Antibody replacements against ribosomal protein uL29

A methionine at the very start of the chain marks one edge of a mostly helical, highly charged site on the bacterial large ribosomal subunit protein uL29. The binder is an antibody Fv. Structures and outcomes alike are computed predictions, with no binding measured.

Target: MKIKELRESSVEELSARRRELKQEALNLRVQQSAGGGQLENPARLTHIRREIARIETIINERARAAAAKKAA

Starting binder: VH: QVQLKESGPGLVAPSQSLSITCTVSGFSLTRAQVHWVRQPPGKGLEWLGMMLSFGTTYYNSALKSRLSISKDNSKSQVFLKMNSLQTDDTAMYYCASREVSSETELEYWGQGTSVTVSS VL: DIVMTQSPSSLAMSVGQKVTMNCKSSQSLLLSDYPGEFLAWYQQKPGQSPKLLIYFASNRASGVPDRFIGSGSGTDFTLTISSVEAEDLADYFCQQRLNGLRTFGGGTKVEIK

Numbering is sequential along each chain. Residues marked heavy or light are the binder's, and all others are the target's. Each trial is compared with the parent, the best design so far.

Heavy Leu52 rests on Glu13, and light Tyr34 on Val11, Arg62 and Ala63. Would a variant with heavy Leu52Ser and light Tyr34Ile lose its grip? Prediction: Yes, it loosens greatly. The model finds no reliable placement. Both side chains shrink, so lost packing is a plausible cause, though neither is tested alone.

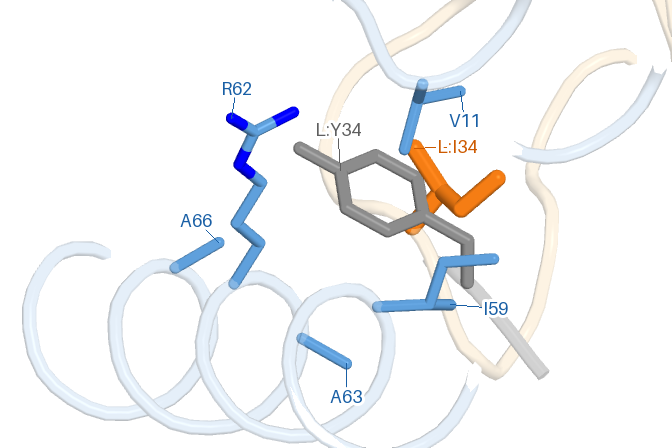
Light Tyr34Ile near Val11, Arg62 and Ala63, with the old side chain gray, the new one orange and target residues blue. Throughout, dashed lines are the polar contacts of just the one model drawn; the discussion ignores those that don't recur across predictions.

Heavy Phe54 lies against Met1, and light Pro35 against Ala63. Would heavy Phe54Tyr with light Pro35Ile be a step backward? Prediction: Yes, binding worsens sharply. The pose becomes uncertain. Proline restricts the backbone, so losing it may unsettle the loop, but this trial cannot separate the replacements.

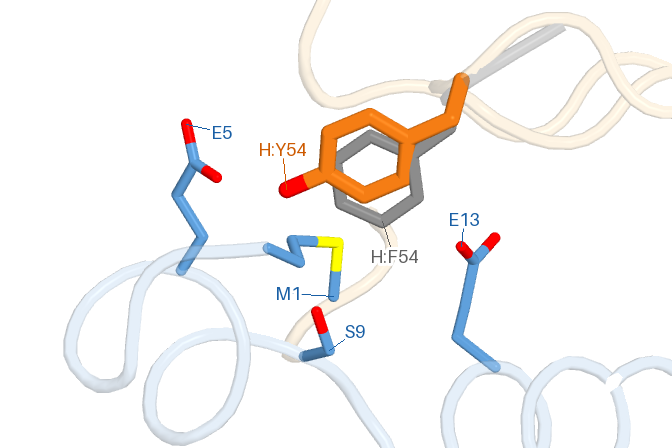
Heavy Phe54Tyr near Met1 and Glu13, with the variant laid onto the parent's pose.

Heavy Ser53 grazes Glu13, while light Asn99 has a backbone hydrogen bond with Arg19. Would heavy Ser53Leu with light Asn99Ser improve our hit? Prediction: No, it is a lateral change. The leucine skims Glu8, and the serine Ala16 and Arg19. Light Tyr34 gains packing on Ile59, perhaps offsetting the loss of heavy Arg31's salt bridge with Glu8.

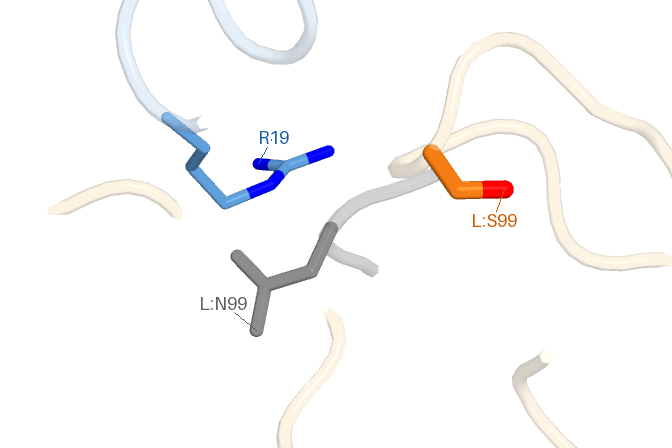
Light Asn99Ser beside Arg19.

Heavy Gln33 hydrogen-bonds to Glu13, and light Asn99 to Arg19. Do heavy Gln33Glu and light Asn99Asp make a weaker binder? Prediction: Not weaker, just equivalent. The glutamate sits near the like charges of Glu12 and Glu13, the aspartate makes only glancing contact, and heavy Arg31 loses its bridge to Glu8. These contacts do not explain the unchanged outcome.

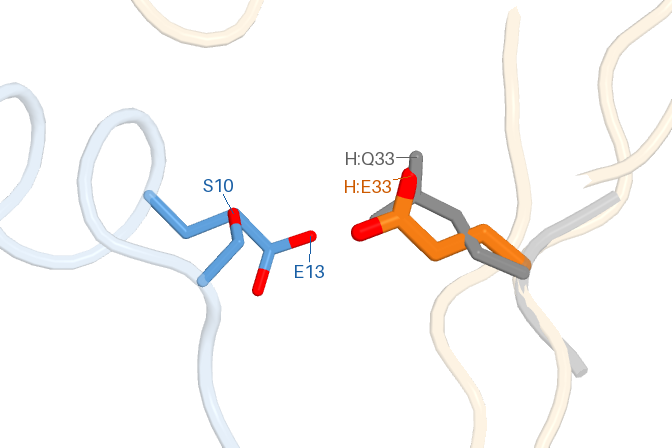
Heavy Gln33Glu near Ser10 and Glu13, with the parent laid onto the new pose.

Should we worry that heavy Phe54Tyr alone, altering the ring against Met1, might wreck binding? Prediction: No, it seems to leave binding alone. Tyrosine keeps the ring and the packing. This points to light Pro35Ile, alone or in combination, as the cause of the earlier setback.

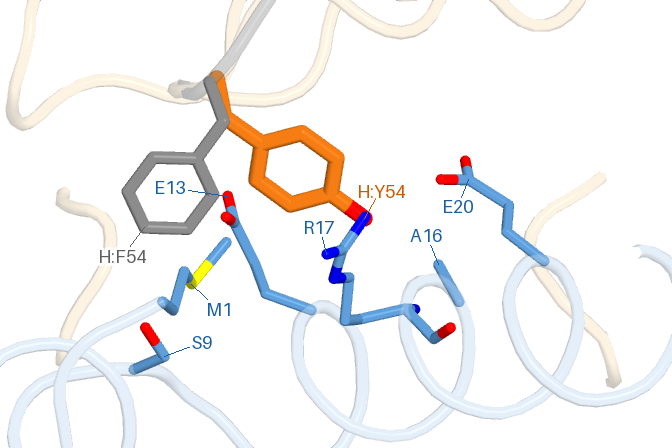
Heavy Phe54Tyr near Met1, Ser9 and Glu13.

Light Tyr34 covers Val11, Arg62 and Ala63, and light Arg102 forms a salt bridge with Glu12. Is light Tyr34Ser with light Arg102Lys a gain, a loss or neutral? Prediction: Loss. No dependable pose emerges. Serine probably cannot cover the ring's patch, although lysine, with the same charge as arginine but a different shape, may share the blame.

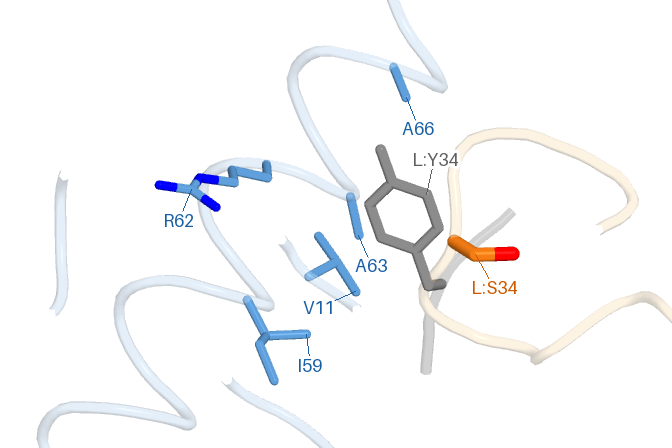
Light Tyr34Ser near Val11, Arg62 and Ala63.

Heavy Ser53 brushes Glu13, and light Arg97 makes a salt bridge with Glu12. Would heavy Ser53Asn with light Arg97Tyr loosen the grip? Prediction: No, it tightens, and this variant becomes the parent. The asparagine only skims Glu8, and the tyrosine Glu12. Light Asp33 gains packing on Ile59, while heavy Arg31 loses its bridge to Glu8. The contacts offer no clear reason for the gain, and neither replacement can take sole credit.

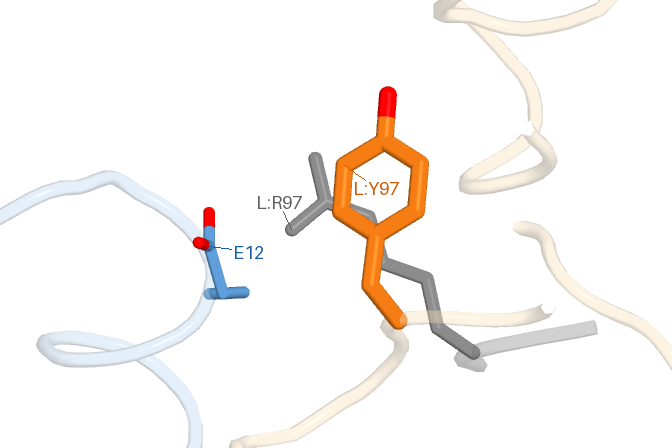
Light Arg97Tyr beside Glu12.

In this parent, heavy Tyr58 just reaches Glu13. Would heavy Tyr58Gln be a step backward? Prediction: No, more like standing still. Glutamine brushes Glu20 instead, apparently trading one marginal contact for another.

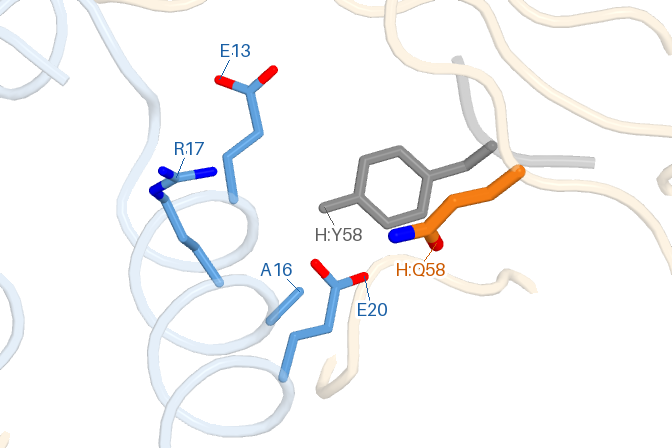
Heavy Tyr58Gln near Glu13, Ala16 and Glu20.

Heavy Phe54 still rests on Met1. Would heavy Phe54Tyr improve the present parent? Prediction: No, it is a sideways move. Tyrosine touches Met1 and Glu5 only faintly, suggesting that close packing here matters little.

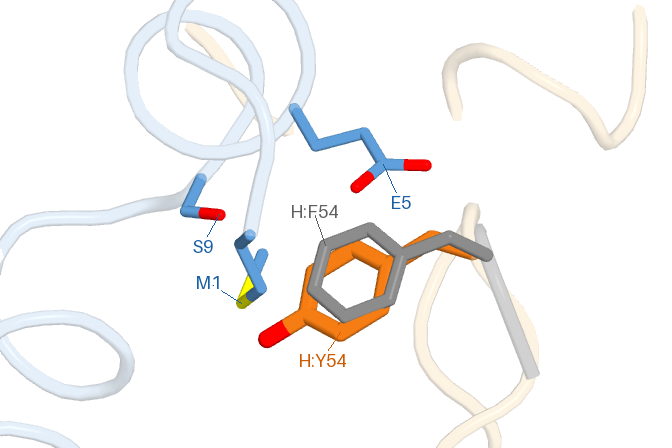
Heavy Phe54Tyr near Met1, Glu5 and Ser9.

Heavy Leu52 packs against Glu13, and light Tyr97 grazes Glu12. Do heavy Leu52Ile and light Tyr97Pro weaken the binder? Prediction: Yes, it is weaker. Isoleucine still meets Glu13 and proline packs against Glu12, so the contacts do not account for the loss. Either residue might strain its loop, since both restrict the backbone.

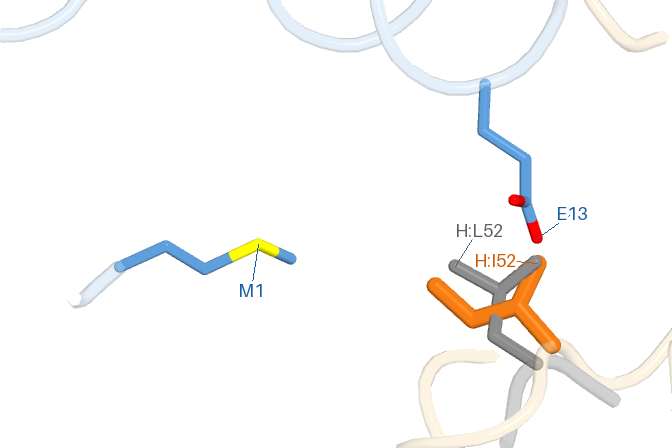
Heavy Leu52Ile near Met1 and Glu13.

Light Asn99 now hydrogen-bonds to Ser15. Is there reason to fear that light Asn99Asp wrecks binding? Prediction: No, binding appears unchanged. Aspartate keeps that bond and adds a salt bridge, packing and a backbone hydrogen bond with Arg19. The cost of stripping water from the charges may cancel the benefit.

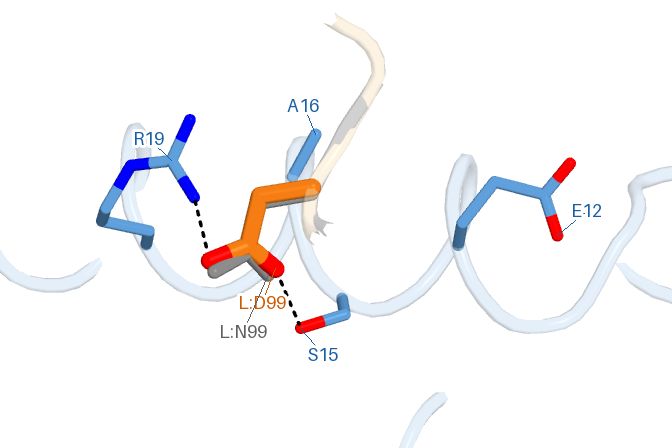
Light Asn99Asp near Ser15, Ala16 and Arg19.

Light Tyr34 lies across Val11, Ile59, Arg62 and Ala63, and light Phe38 against Val11 and Glu12. Does light Tyr34Arg with light Phe38Tyr count as gain, loss or neutral? Prediction: A large loss. The model cannot place the binder with confidence. Arginine would bring positive charge to a largely nonpolar patch beside Arg62, though the added hydroxyl at light 38 could also interfere.

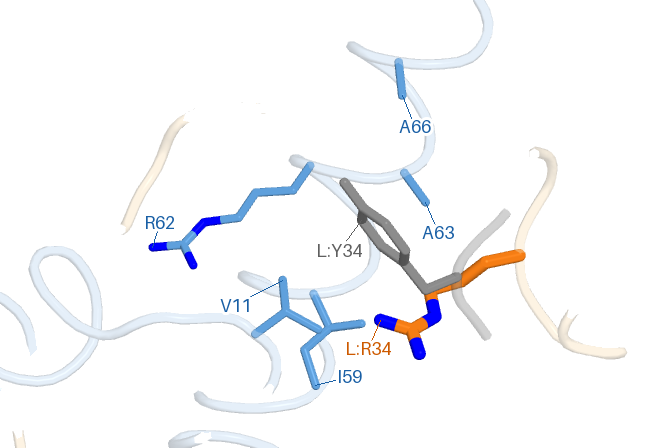
Light Tyr34Arg near Val11, Ile59, Arg62 and Ala63.

Light Asn59 makes only fleeting contact with Lys70. Would a light Asn59Leu variant lose grip? Prediction: Yes, its grip loosens. Leucine makes no lasting target contact. A polar residue may suit this edge better, but so faint a contact is a thin explanation.

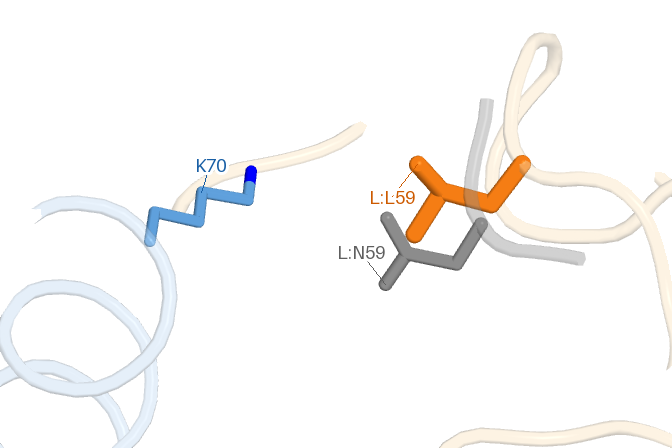
Light Asn59Leu near Lys70.

Heavy Leu52 sits against Glu13, while light Gly36 has no stable target contact. Would heavy Leu52His with light Gly36Asn be a step backward? Prediction: No, a step forward, giving a new parent. Histidine keeps the packing and hydrogen-bonds to Ser9 and Glu13. The asparagine brushes Ala66 and Lys70, and light Pro35 gains packing on Ala66. A hydrogen-bond donor plausibly suits the glutamate better than leucine does, but either replacement may contribute.

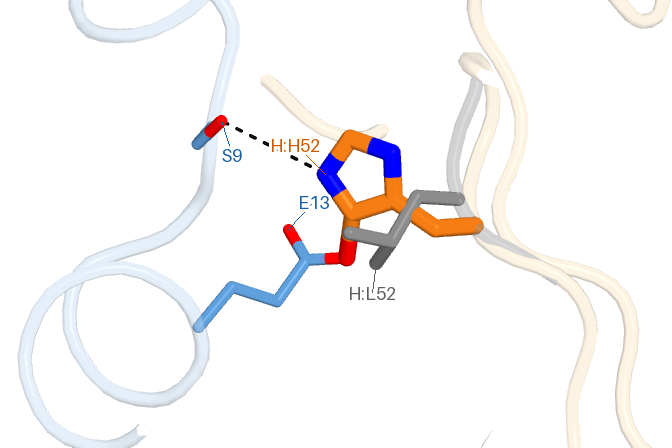
Heavy Leu52His beside Ser9 and Glu13.

Heavy Asn53 skims Glu8, and heavy Tyr58 now rests on Ala16. Would heavy Asn53Arg with heavy Tyr58Trp improve our hit? Prediction: No, it comes out about level. Arginine forms a salt bridge with Glu8 and hydrogen bonds with Ser9 and the Glu5 backbone, while tryptophan packs against Arg19 and Glu20. Heavy Gln33 and heavy Arg98 also gain contacts, and light Leu31 leaves Ser15. The richer contacts bring no evident benefit, for reasons that are unclear.

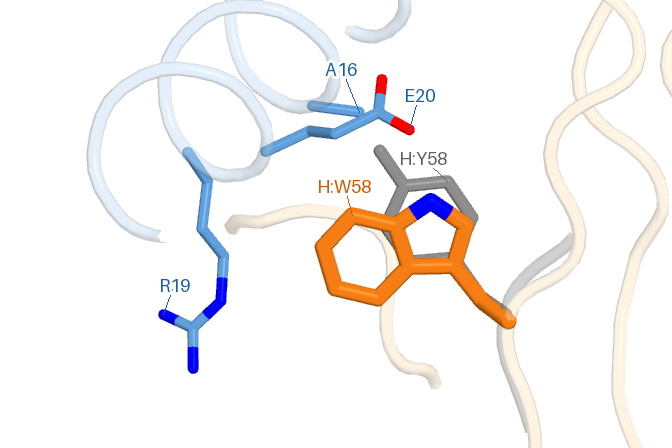
Heavy Tyr58Trp near Ala16, Arg19 and Glu20, with the parent laid onto the new pose.

Heavy His52 hydrogen-bonds to Ser9 and Glu13 and packs against the latter. Does heavy His52Arg make a weaker binder? Prediction: Not weaker; stronger, in fact, and it is kept. Arginine forms salt bridges with Glu12 and Glu13 and lies against Ala16. Heavy Arg31, Gln33 and Tyr58 gain hydrogen bonds, while heavy Arg98 loses a bridge to Glu12 and light Asn99 its bond to Ser15. A long, positive side chain probably suits the neighboring glutamates well enough to outweigh those losses and the nearby charge of Arg19.

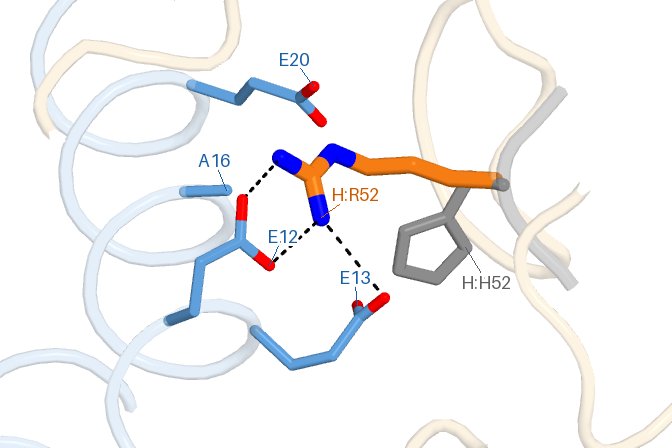
Heavy His52Arg near Glu12, Glu13 and Ala16, with the parent laid onto the new pose.

This last variant is the best overall, with a confidently modelled interface and far better predicted binding than the start. It carries heavy Leu52Arg and Ser53Asn, and light Gly36Asn and Arg97Tyr.

Final binder: VH: QVQLKESGPGLVAPSQSLSITCTVSGFSLTRAQVHWVRQPPGKGLEWLGMMRNFGTTYYNSALKSRLSISKDNSKSQVFLKMNSLQTDDTAMYYCASREVSSETELEYWGQGTSVTVSS VL: DIVMTQSPSSLAMSVGQKVTMNCKSSQSLLLSDYPNEFLAWYQQKPGQSPKLLIYFASNRASGVPDRFIGSGSGTDFTLTISSVEAEDLADYFCQQYLNGLRTFGGGTKVEIK

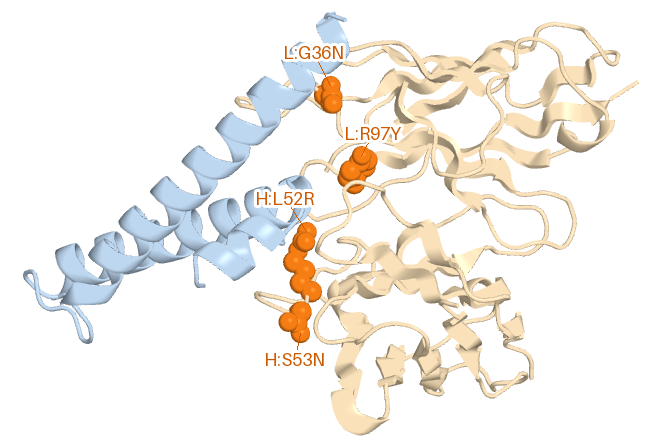
The final complex, with the target pale blue, the binder pale orange and side chains that differ from the start as orange spheres.

The predictions favor positive charge and hydrogen-bond donors facing Glu12 and Glu13. Arginine at heavy 52 has the clearest support, and heavy Gln33 and light Arg102 accompany it. Acidic residues meet the target's arginines, light Asp33 at Arg18 and heavy Glu103 at Arg62, though neither is varied.

The predictions also favor keeping the rings that cover Val11 and the helix around Ala63: light Tyr34, Pro35 and Phe38. Every variant altering them fares worse, although each carries a second replacement. Leucine at light 59 is disfavored, as is heavy Ile52 combined with light Pro97. Heavy 54, heavy 58 and light 99 tolerate the replacements tried alone there, and extra contacts at these edges do not by themselves improve predicted binding.